Q: What is the target, and where is the site?

A: It is a SKP1-like protein from flowering plants, possibly just one domain. The site is mostly helical, with hydrophobic side chains interspersed among polar ones. All structures and binding effects here are computed, and none has been checked by experiment.

Q: The target sequence is: MASTSKKIMLRSSDGEAFEVEEAVAVESQTIKHMIEDDCADNEIPVPNVTSKILAKVLEYCKKHVDAAADKEKIPEDDLKVWDADFVKVDQNTLFDLILAANYLNIKSLLDLTCQTVAEMIKGKTPEEIRKTFNIKNDFTPEEEEEVRRENQWAFE

The starting nanobody is: QVQLVETGGGLVQAGGSLRLSCVASGGTSRIFAMGWFRQAPGKERDFVAGIRVVDGSTYYQDSVKGRFTISRDNAKNTVYLQMNSLKPEDTAVYYCKALVLNLYSPLLFDGVWGRGTLVTVSS

This is the structural model for those sequences.
Amino acid sequence: MASTSKKIMLRSSDGEAFEVEEAVAVESQTIKHMIEDDCADNEIPVPNVTSKILAKVLEYCKKHVDAAADKEKIPEDDLKVWDADFVKVDQNTLFDLILAANYLNIKSLLDLTCQTVAEMIKGKTPEEIRKTFNIKNDFTPEEEEEVRRENQWAFE
Amino acid sequence: QVQLVETGGGLVQAGGSLRLSCVASGGTSRIFAMGWFRQAPGKERDFVAGIRVVDGSTYYQDSVKGRFTISRDNAKNTVYLQMNSLKPEDTAVYYCKALVLNLYSPLLFDGVWGRGTLVTVSS
Repeated sequence: MASTSKKIMLRSSDGEAFEVEEAVAVESQTIKHMIEDDCADNEIPVPNVTSKILAKVLEYCKKHVDAAADKEKIPEDDLKVWDADFVKVDQNTLFDLILAANYLNIKSLLDLTCQTVAEMIKGKTPEEIRKTFNIKNDFTPEEEEEVRRENQWAFE
Repeated sequence: QVQLVETGGGLVQAGGSLRLSCVASGGTSRIFAMGWFRQAPGKERDFVAGIRVVDGSTYYQDSVKGRFTISRDNAKNTVYLQMNSLKPEDTAVYYCKALVLNLYSPLLFDGVWGRGTLVTVSS
């Protein structure tokens, strides 16, 4: 039978199980809808998120749930510092967090991680961006010049 | 998908003012810059003003500096263009553009355009 809805079992794409408070799990709109549509008798699969990334996502969600529950213990300024440290990760992990936040529909995490990428590309030329993120240049010389000219205003 | 809707265009006499709005919807977390471009009849589309979401920094074409002001309301995902001291040469269709993060793009972004709003400045 369903639990009292205090604990939710999640299973990552690589098979690891995570037991979390329901309040933490429903920070994801995707998981929230699964709970609403299905009894929590069984684990909820998270097929697009590895255990490494799911652990980080759940860490973020728990911190924010705890901060919302006790703003005197975790003031907004301290939470902002924590968020800044949370995204001090390698590029692959950052991109995986973006993809996970999008899949799990966690808007605040998506905002944080997308803003982090925007900060990393600020002031960089297209060539510097490709080098920083190890991206192939699939543009013709003509296409590259057009992109550079059209978007200079956003990157200066 | 990010969608942009411009409003606020119309007919105004020279020396007058208009305020354009561009409302963004769909995936707005991925928007890192928004701006305005304009296309006069028979001309190419030209940059007018832009704003970066990250730090709010603004950029203006020289011909509009001091007359136009771009601003953003983060809560409403809306960018405004306040156009003062309008001249007949400001007559154009004004387009909103957003730069949207795309991890699969060669530049990490795509450009998205609105449909445009017509501004006519009469003598």

With each chain numbered sequentially, what do the binder changes Gly35Thr and Tyr104Arg do?

A: Gly35 in CDR1 grazes target Trp153, and Tyr104 in CDR3 grazes target Leu99. Computed binding goes down sharply. Arg104 finds no steady partner. Thr35 meets Trp153, but binder Phe37 and Leu99 lose that ring, suggesting that the added side chain crowds it.

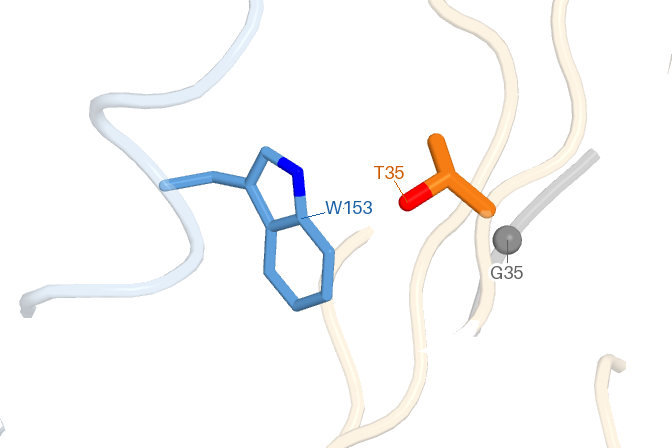
Gly35Thr beside Trp153, with the old residue gray, the new one orange and the target blue. Only one of the repeated predictions is pictured each time, with dashes for its possible hydrogen bonds; the text goes by what most predictions agree on, which may be fewer bonds.

Q: What about Met34Gln with Ser105Met?

A: Met34 in CDR1 only brushes target Trp153, as Ser105 in CDR3 does target Ile135. Predicted affinity is higher, and this variant becomes the parent sequence. Neither new residue makes a firm contact. Binder Phe32 gains target Ala154 and binder Phe109 gains target Ile121, while other contacts lapse, so the benefit may be indirect.

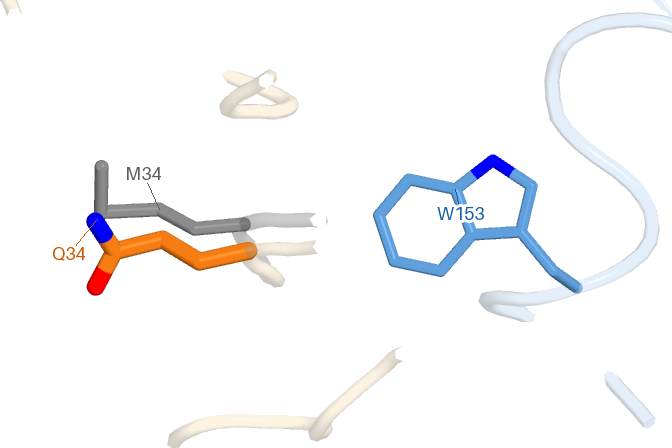
Met34Gln near target Trp153.

Q: And Ser29Gly with Pro106Thr?

A: Ser29 in CDR1 hydrogen-bonds to target Lys107 and Asp111 and lies against Leu110. Pro106 in CDR3 has no steady partner. The variant is predicted to bind far more weakly, and its placement is uncertain. Losing the serine hydroxyl or the proline's rigidity could be responsible.

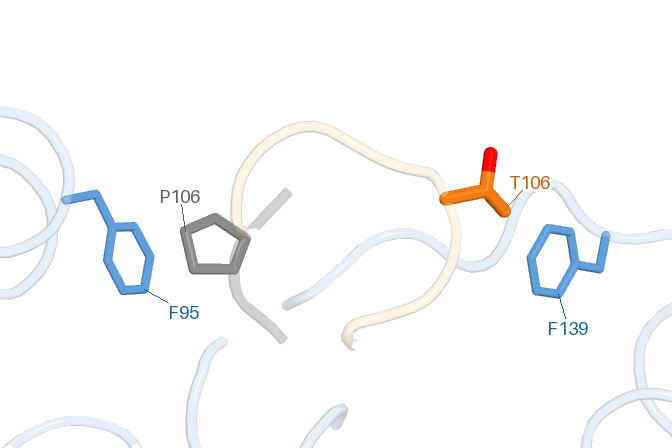
Pro106Thr overlaid on the parent's pose, with target Phe95 and Phe139.

Q: How does Ser29Ile with Phe109Trp fare?

A: Ser29 makes those hydrogen bonds, while Phe109 in CDR3 rests on target Ile121 and Phe155. Predicted affinity is much lower, and no reliable arrangement emerges. Isoleucine has no hydroxyl to offer, and tryptophan may be too large for its space.

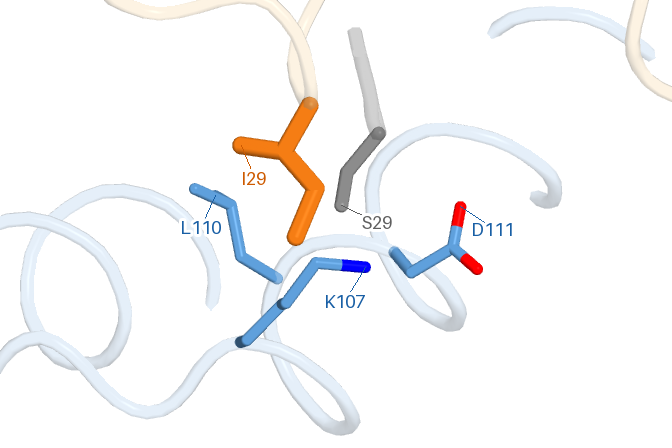
Ser29Ile with target Lys107, Leu110 and Asp111.

Q: What follows from Gly35Asn with Arg52Thr?

A: Gly35 lies near target Trp153, and Arg52 in CDR2 hydrogen-bonds to the backbone of target Ala154. Computed binding goes down steeply, leaving the binding mode unclear. Asparagine might crowd the tryptophan, and threonine probably lacks arginine's reach.

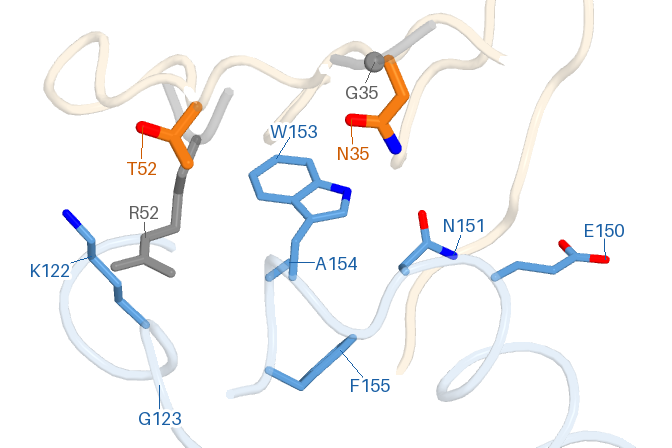
Arg52Thr and Gly35Asn near target Trp153, Ala154 and Phe155.

Q: What about Gly35Pro with Leu103Ile?

A: Gly35 skims target Trp153, and Leu103 in CDR3 contacts target Ile98 and Leu99. This pair is predicted to bind much more weakly. Ile103 keeps both partners and adds target Phe95. Pro35 meets Trp153 while binder Phe37 and Leu99 lose it, just as with threonine, so position 35 probably needs to leave room.

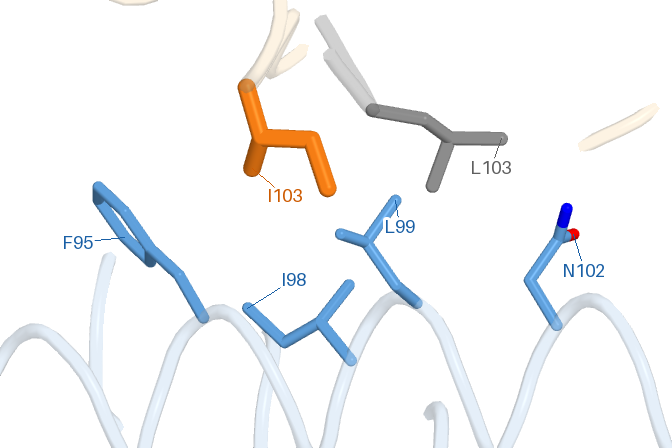
Leu103Ile among target Phe95, Ile98, Leu99 and Asn102.

Q: And Ser29Phe with Val54Thr?

A: Ser29 bonds to target Lys107 and Asp111, and Val54 in CDR2 sits against target Ala118 and Glu119. Predicted affinity is far lower. Phe29 touches target Lys107 and Leu110 without hydrogen bonds, and Thr54 merely grazes target Gln115. Three replacements of Ser29 point to its hydroxyl mattering, though each comes with a second change.

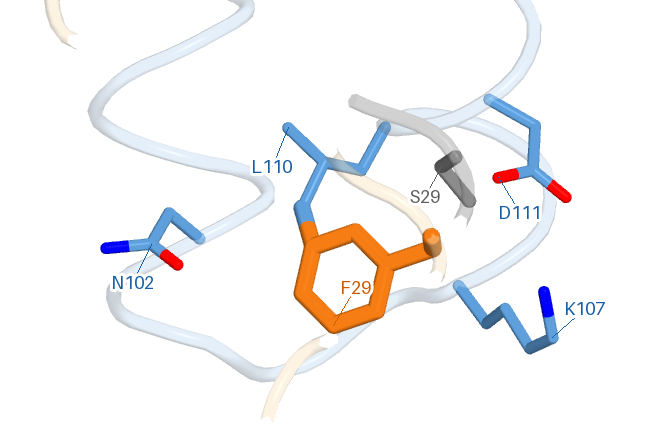
Ser29Phe with target Lys107, Leu110 and Asp111.

Q: What do Val54Ala and Tyr59Trp do?

A: Val54 covers target Ala118 and Glu119, while Tyr59 in CDR2 lightly touches target Trp153 and Glu156. Computed binding goes down markedly. Trp59 settles against both and against Ala154, but Ala54 hardly reaches the helix. The lost packing at 54 may outweigh the larger ring's contacts.

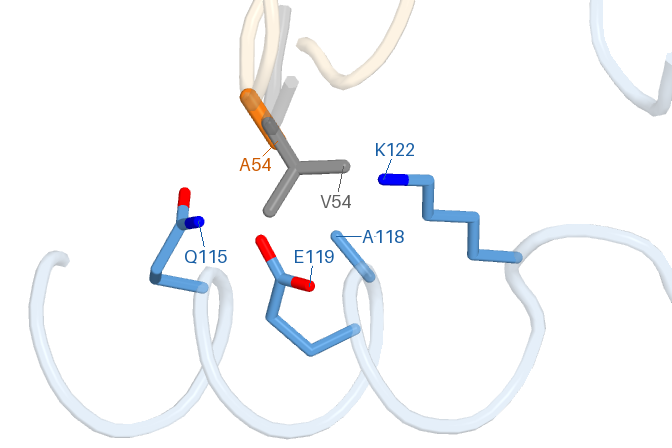
Val54Ala facing target Gln115, Ala118, Glu119 and Lys122.

Q: How about Leu107Gly with Gly111His?

A: Both are in CDR3, where Leu107 brushes target Ile135 and Gly111 has no steady contact. The variant is predicted to bind more tightly and becomes the parent sequence. Gly107 still brushes Ile135, and His111 just reaches target Asn151. Binder Met105 gains target Phe95 and binder Leu99 gains target Phe155, so the loop may settle better against these aromatic rings.

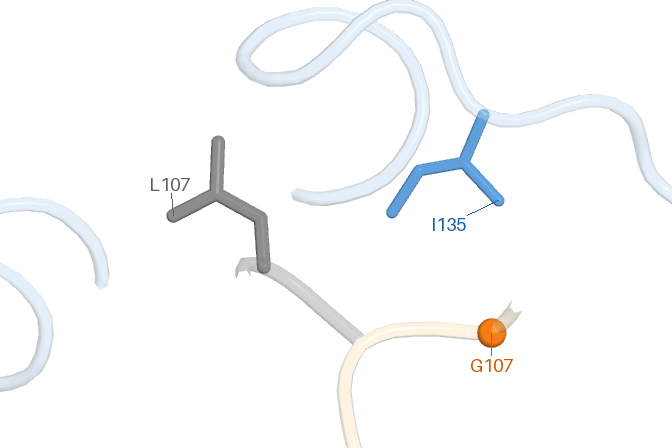
Leu107Gly near target Ile135, with the earlier binder overlaid on the variant's pose.

Q: And Arg30Lys with Lys97Ala?

A: Arg30 in CDR1 grazes target Cys114, and Lys97 in CDR3 grazes target Asn151. Predicted affinity is much lower. Lys30 skims target Asn102 and Cys114, Ala97 has no steady partner, and binder Leu99 loses target Phe155. These modest shifts do not readily explain so large a drop.

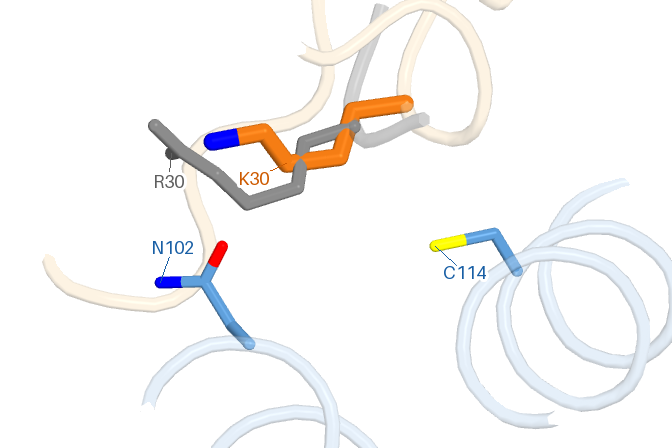
Arg30Lys near target Asn102 and Cys114.

Q: What happens with Gly50Phe and Asp55Trp?

A: In CDR2, Gly50 lies close to target Trp153, and Asp55 forms a salt bridge with target Lys122. Computed binding goes down. Phe50 meets target Ala154 and Trp55 meets target Ala118 and Lys122, but binder Ala33 loses Trp153. The new packing apparently fails to make up for that contact and the charge pair.

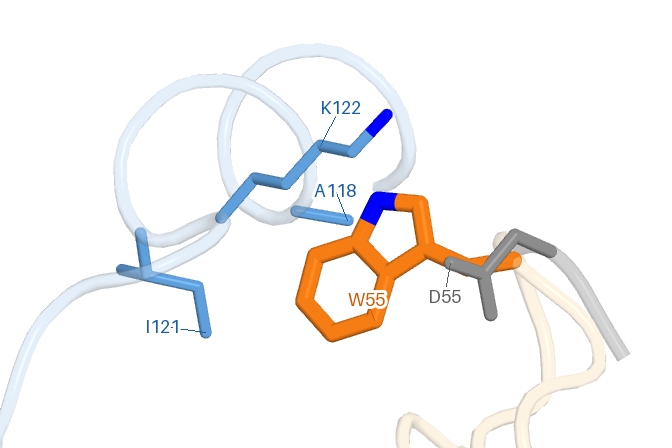
Asp55Trp with target Ala118, Ile121 and Lys122.

Q: What about Val54Asn with Asp55Ser?

A: Val54 contacts target Gln115, Ala118 and Glu119, its backbone hydrogen-bonding to Gln115, while Asp55 pairs with target Lys122. The variant is predicted to bind more weakly. Asn54 retains only packing against Gln115, and Ser55 has no steady partner. Reduced helix coverage and the missing salt bridge could both contribute.

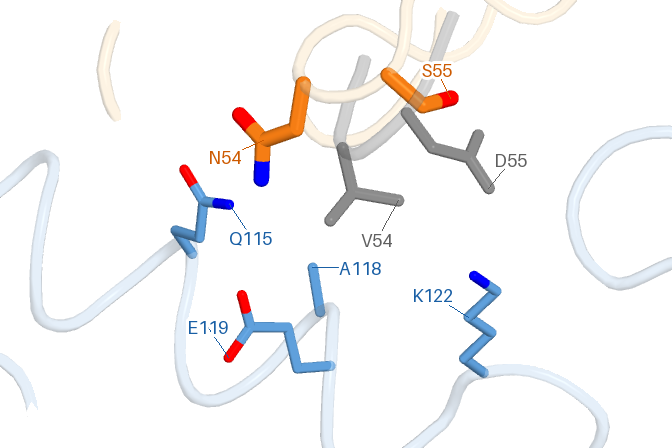
Val54Asn and Asp55Ser facing target Gln115, Ala118, Glu119 and Lys122.

Q: And Arg52Asn with Leu103Pro?

A: Arg52 rests on target Ala154, and Leu103 on target Ile98, Leu99 and Asn102. Predicted affinity is far lower, with no dependable placement. Asparagine may be too short at 52, as threonine may be, and proline could distort CDR3.

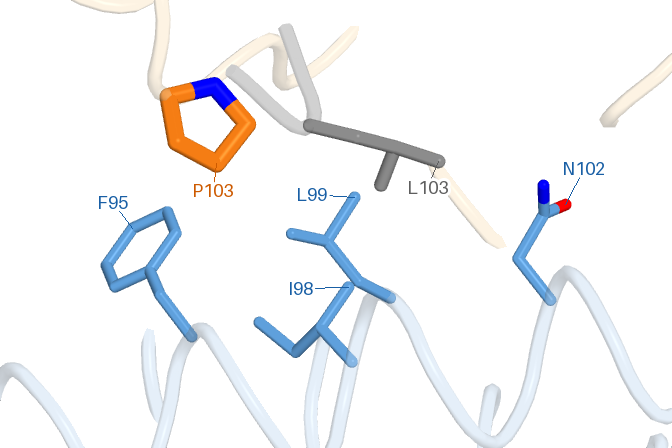
Leu103Pro overlaid on the parent's pose, with target Phe95, Ile98, Leu99 and Asn102.

Q: What if Leu103Pro comes with His111Gly?

A: Leu103 has those same partners, and His111 brushes target Asn151. Computed binding goes down heavily. Pro103 touches target Phe95 and Leu99 but gives up Ile98 and Asn102, and Gly111 has no steady contact. Proline seems a poor fit, although removing the histidine may also count.

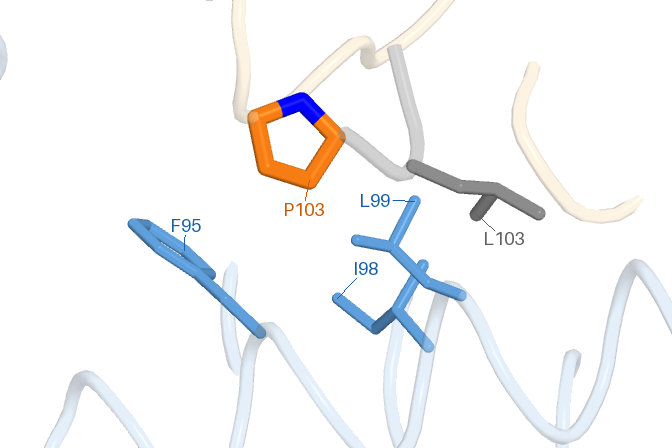
Leu103Pro near target Phe95, Ile98 and Leu99, with the earlier binder overlaid on the variant's pose.

Q: How do Tyr59Arg and Lys97Thr fare?

A: Tyr59 lies against target Trp153, and Lys97 grazes target Asn151. Predicted affinity is essentially unchanged, so the parent sequence stays. Both new residues contact Trp153, and Arg59 hydrogen-bonds to the backbone of target Gln152. Neither original side chain appears indispensable.

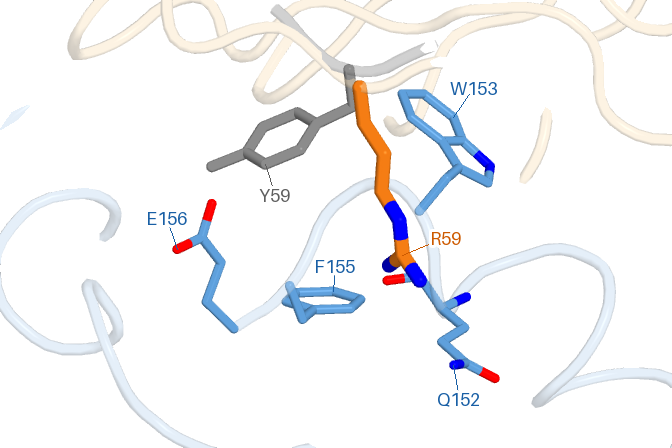
Tyr59Arg with target Gln152, Trp153, Phe155 and Glu156.

Q: What about Val54Tyr with Leu103Val?

A: Val54 sits on target Gln115, Ala118 and Glu119, and Leu103 on target Ile98, Leu99 and Asn102. This variant is predicted to bind more tightly, and both changes are kept. Val103 preserves all of leucine's partners. Tyr54 spans target Ala118 and Lys122, and binder Phe32 shifts onto target Cys114 and Val117. The ring may cover the helix better than threonine, alanine or asparagine can, though its contribution is not isolated.

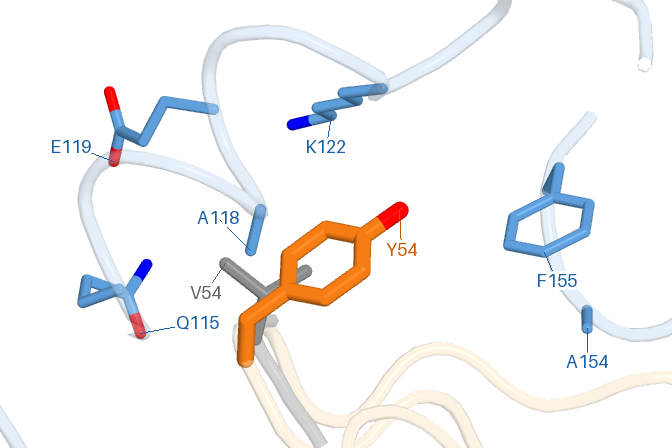
Val54Tyr near target Gln115, Ala118, Glu119 and Lys122.

Q: Which design is best overall?

A: The one carrying Met34Gln, Val54Tyr, Leu103Val, Ser105Met, Leu107Gly and Gly111His. Its predicted affinity is much higher than the starting nanobody's, and its interface is modeled with confidence.

Its sequence is: QVQLVETGGGLVQAGGSLRLSCVASGGTSRIFAQGWFRQAPGKERDFVAGIRVYDGSTYYQDSVKGRFTISRDNAKNTVYLQMNSLKPEDTAVYYCKALVLNVYMPGLFDHVWGRGTLVTVSS

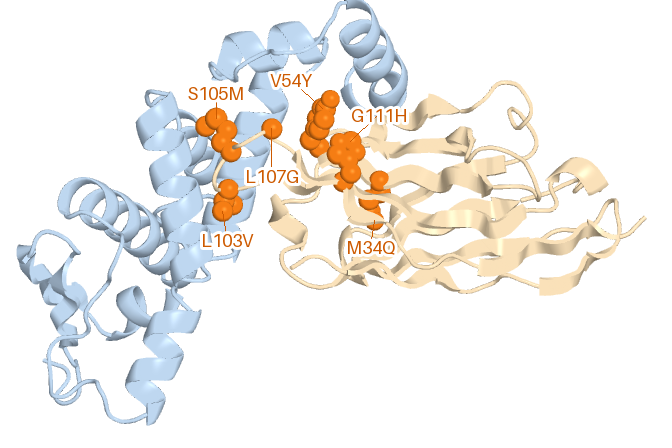
The final complex, with the target pale blue, the binder pale orange and the changed side chains as orange spheres.

Q: What does this target want from a binder?

A: The predictions favor a roomy, largely hydrophobic cradle for target Trp153, formed by binder Ala33, Phe37, Phe47, Tyr59 and Leu99, with glycine at 35. They favor nonpolar CDR3 side chains, Leu101, Val103, Met105 and Leu108, over the target patch of Phe95, Ile98, Leu99 and Phe133. Binder Phe32 and Phe109 flank target Ile121, and an aromatic ring at binder position 54 suits target Ala118 and Lys122.

Among polar residues, they favor binder Ser29 for hydrogen bonds to target Lys107 and Asp111, and the long Arg52 for reaching the target backbone around Trp153. Binder Asp55 also seems worth keeping, although its salt bridge is not among the final contacts.

They disfavor a side chain at binder position 35, losing the hydroxyl at 29, shortening 52, small replacements at 54 and proline at 103. Because every variant pairs two changes, these single-position preferences remain inferences.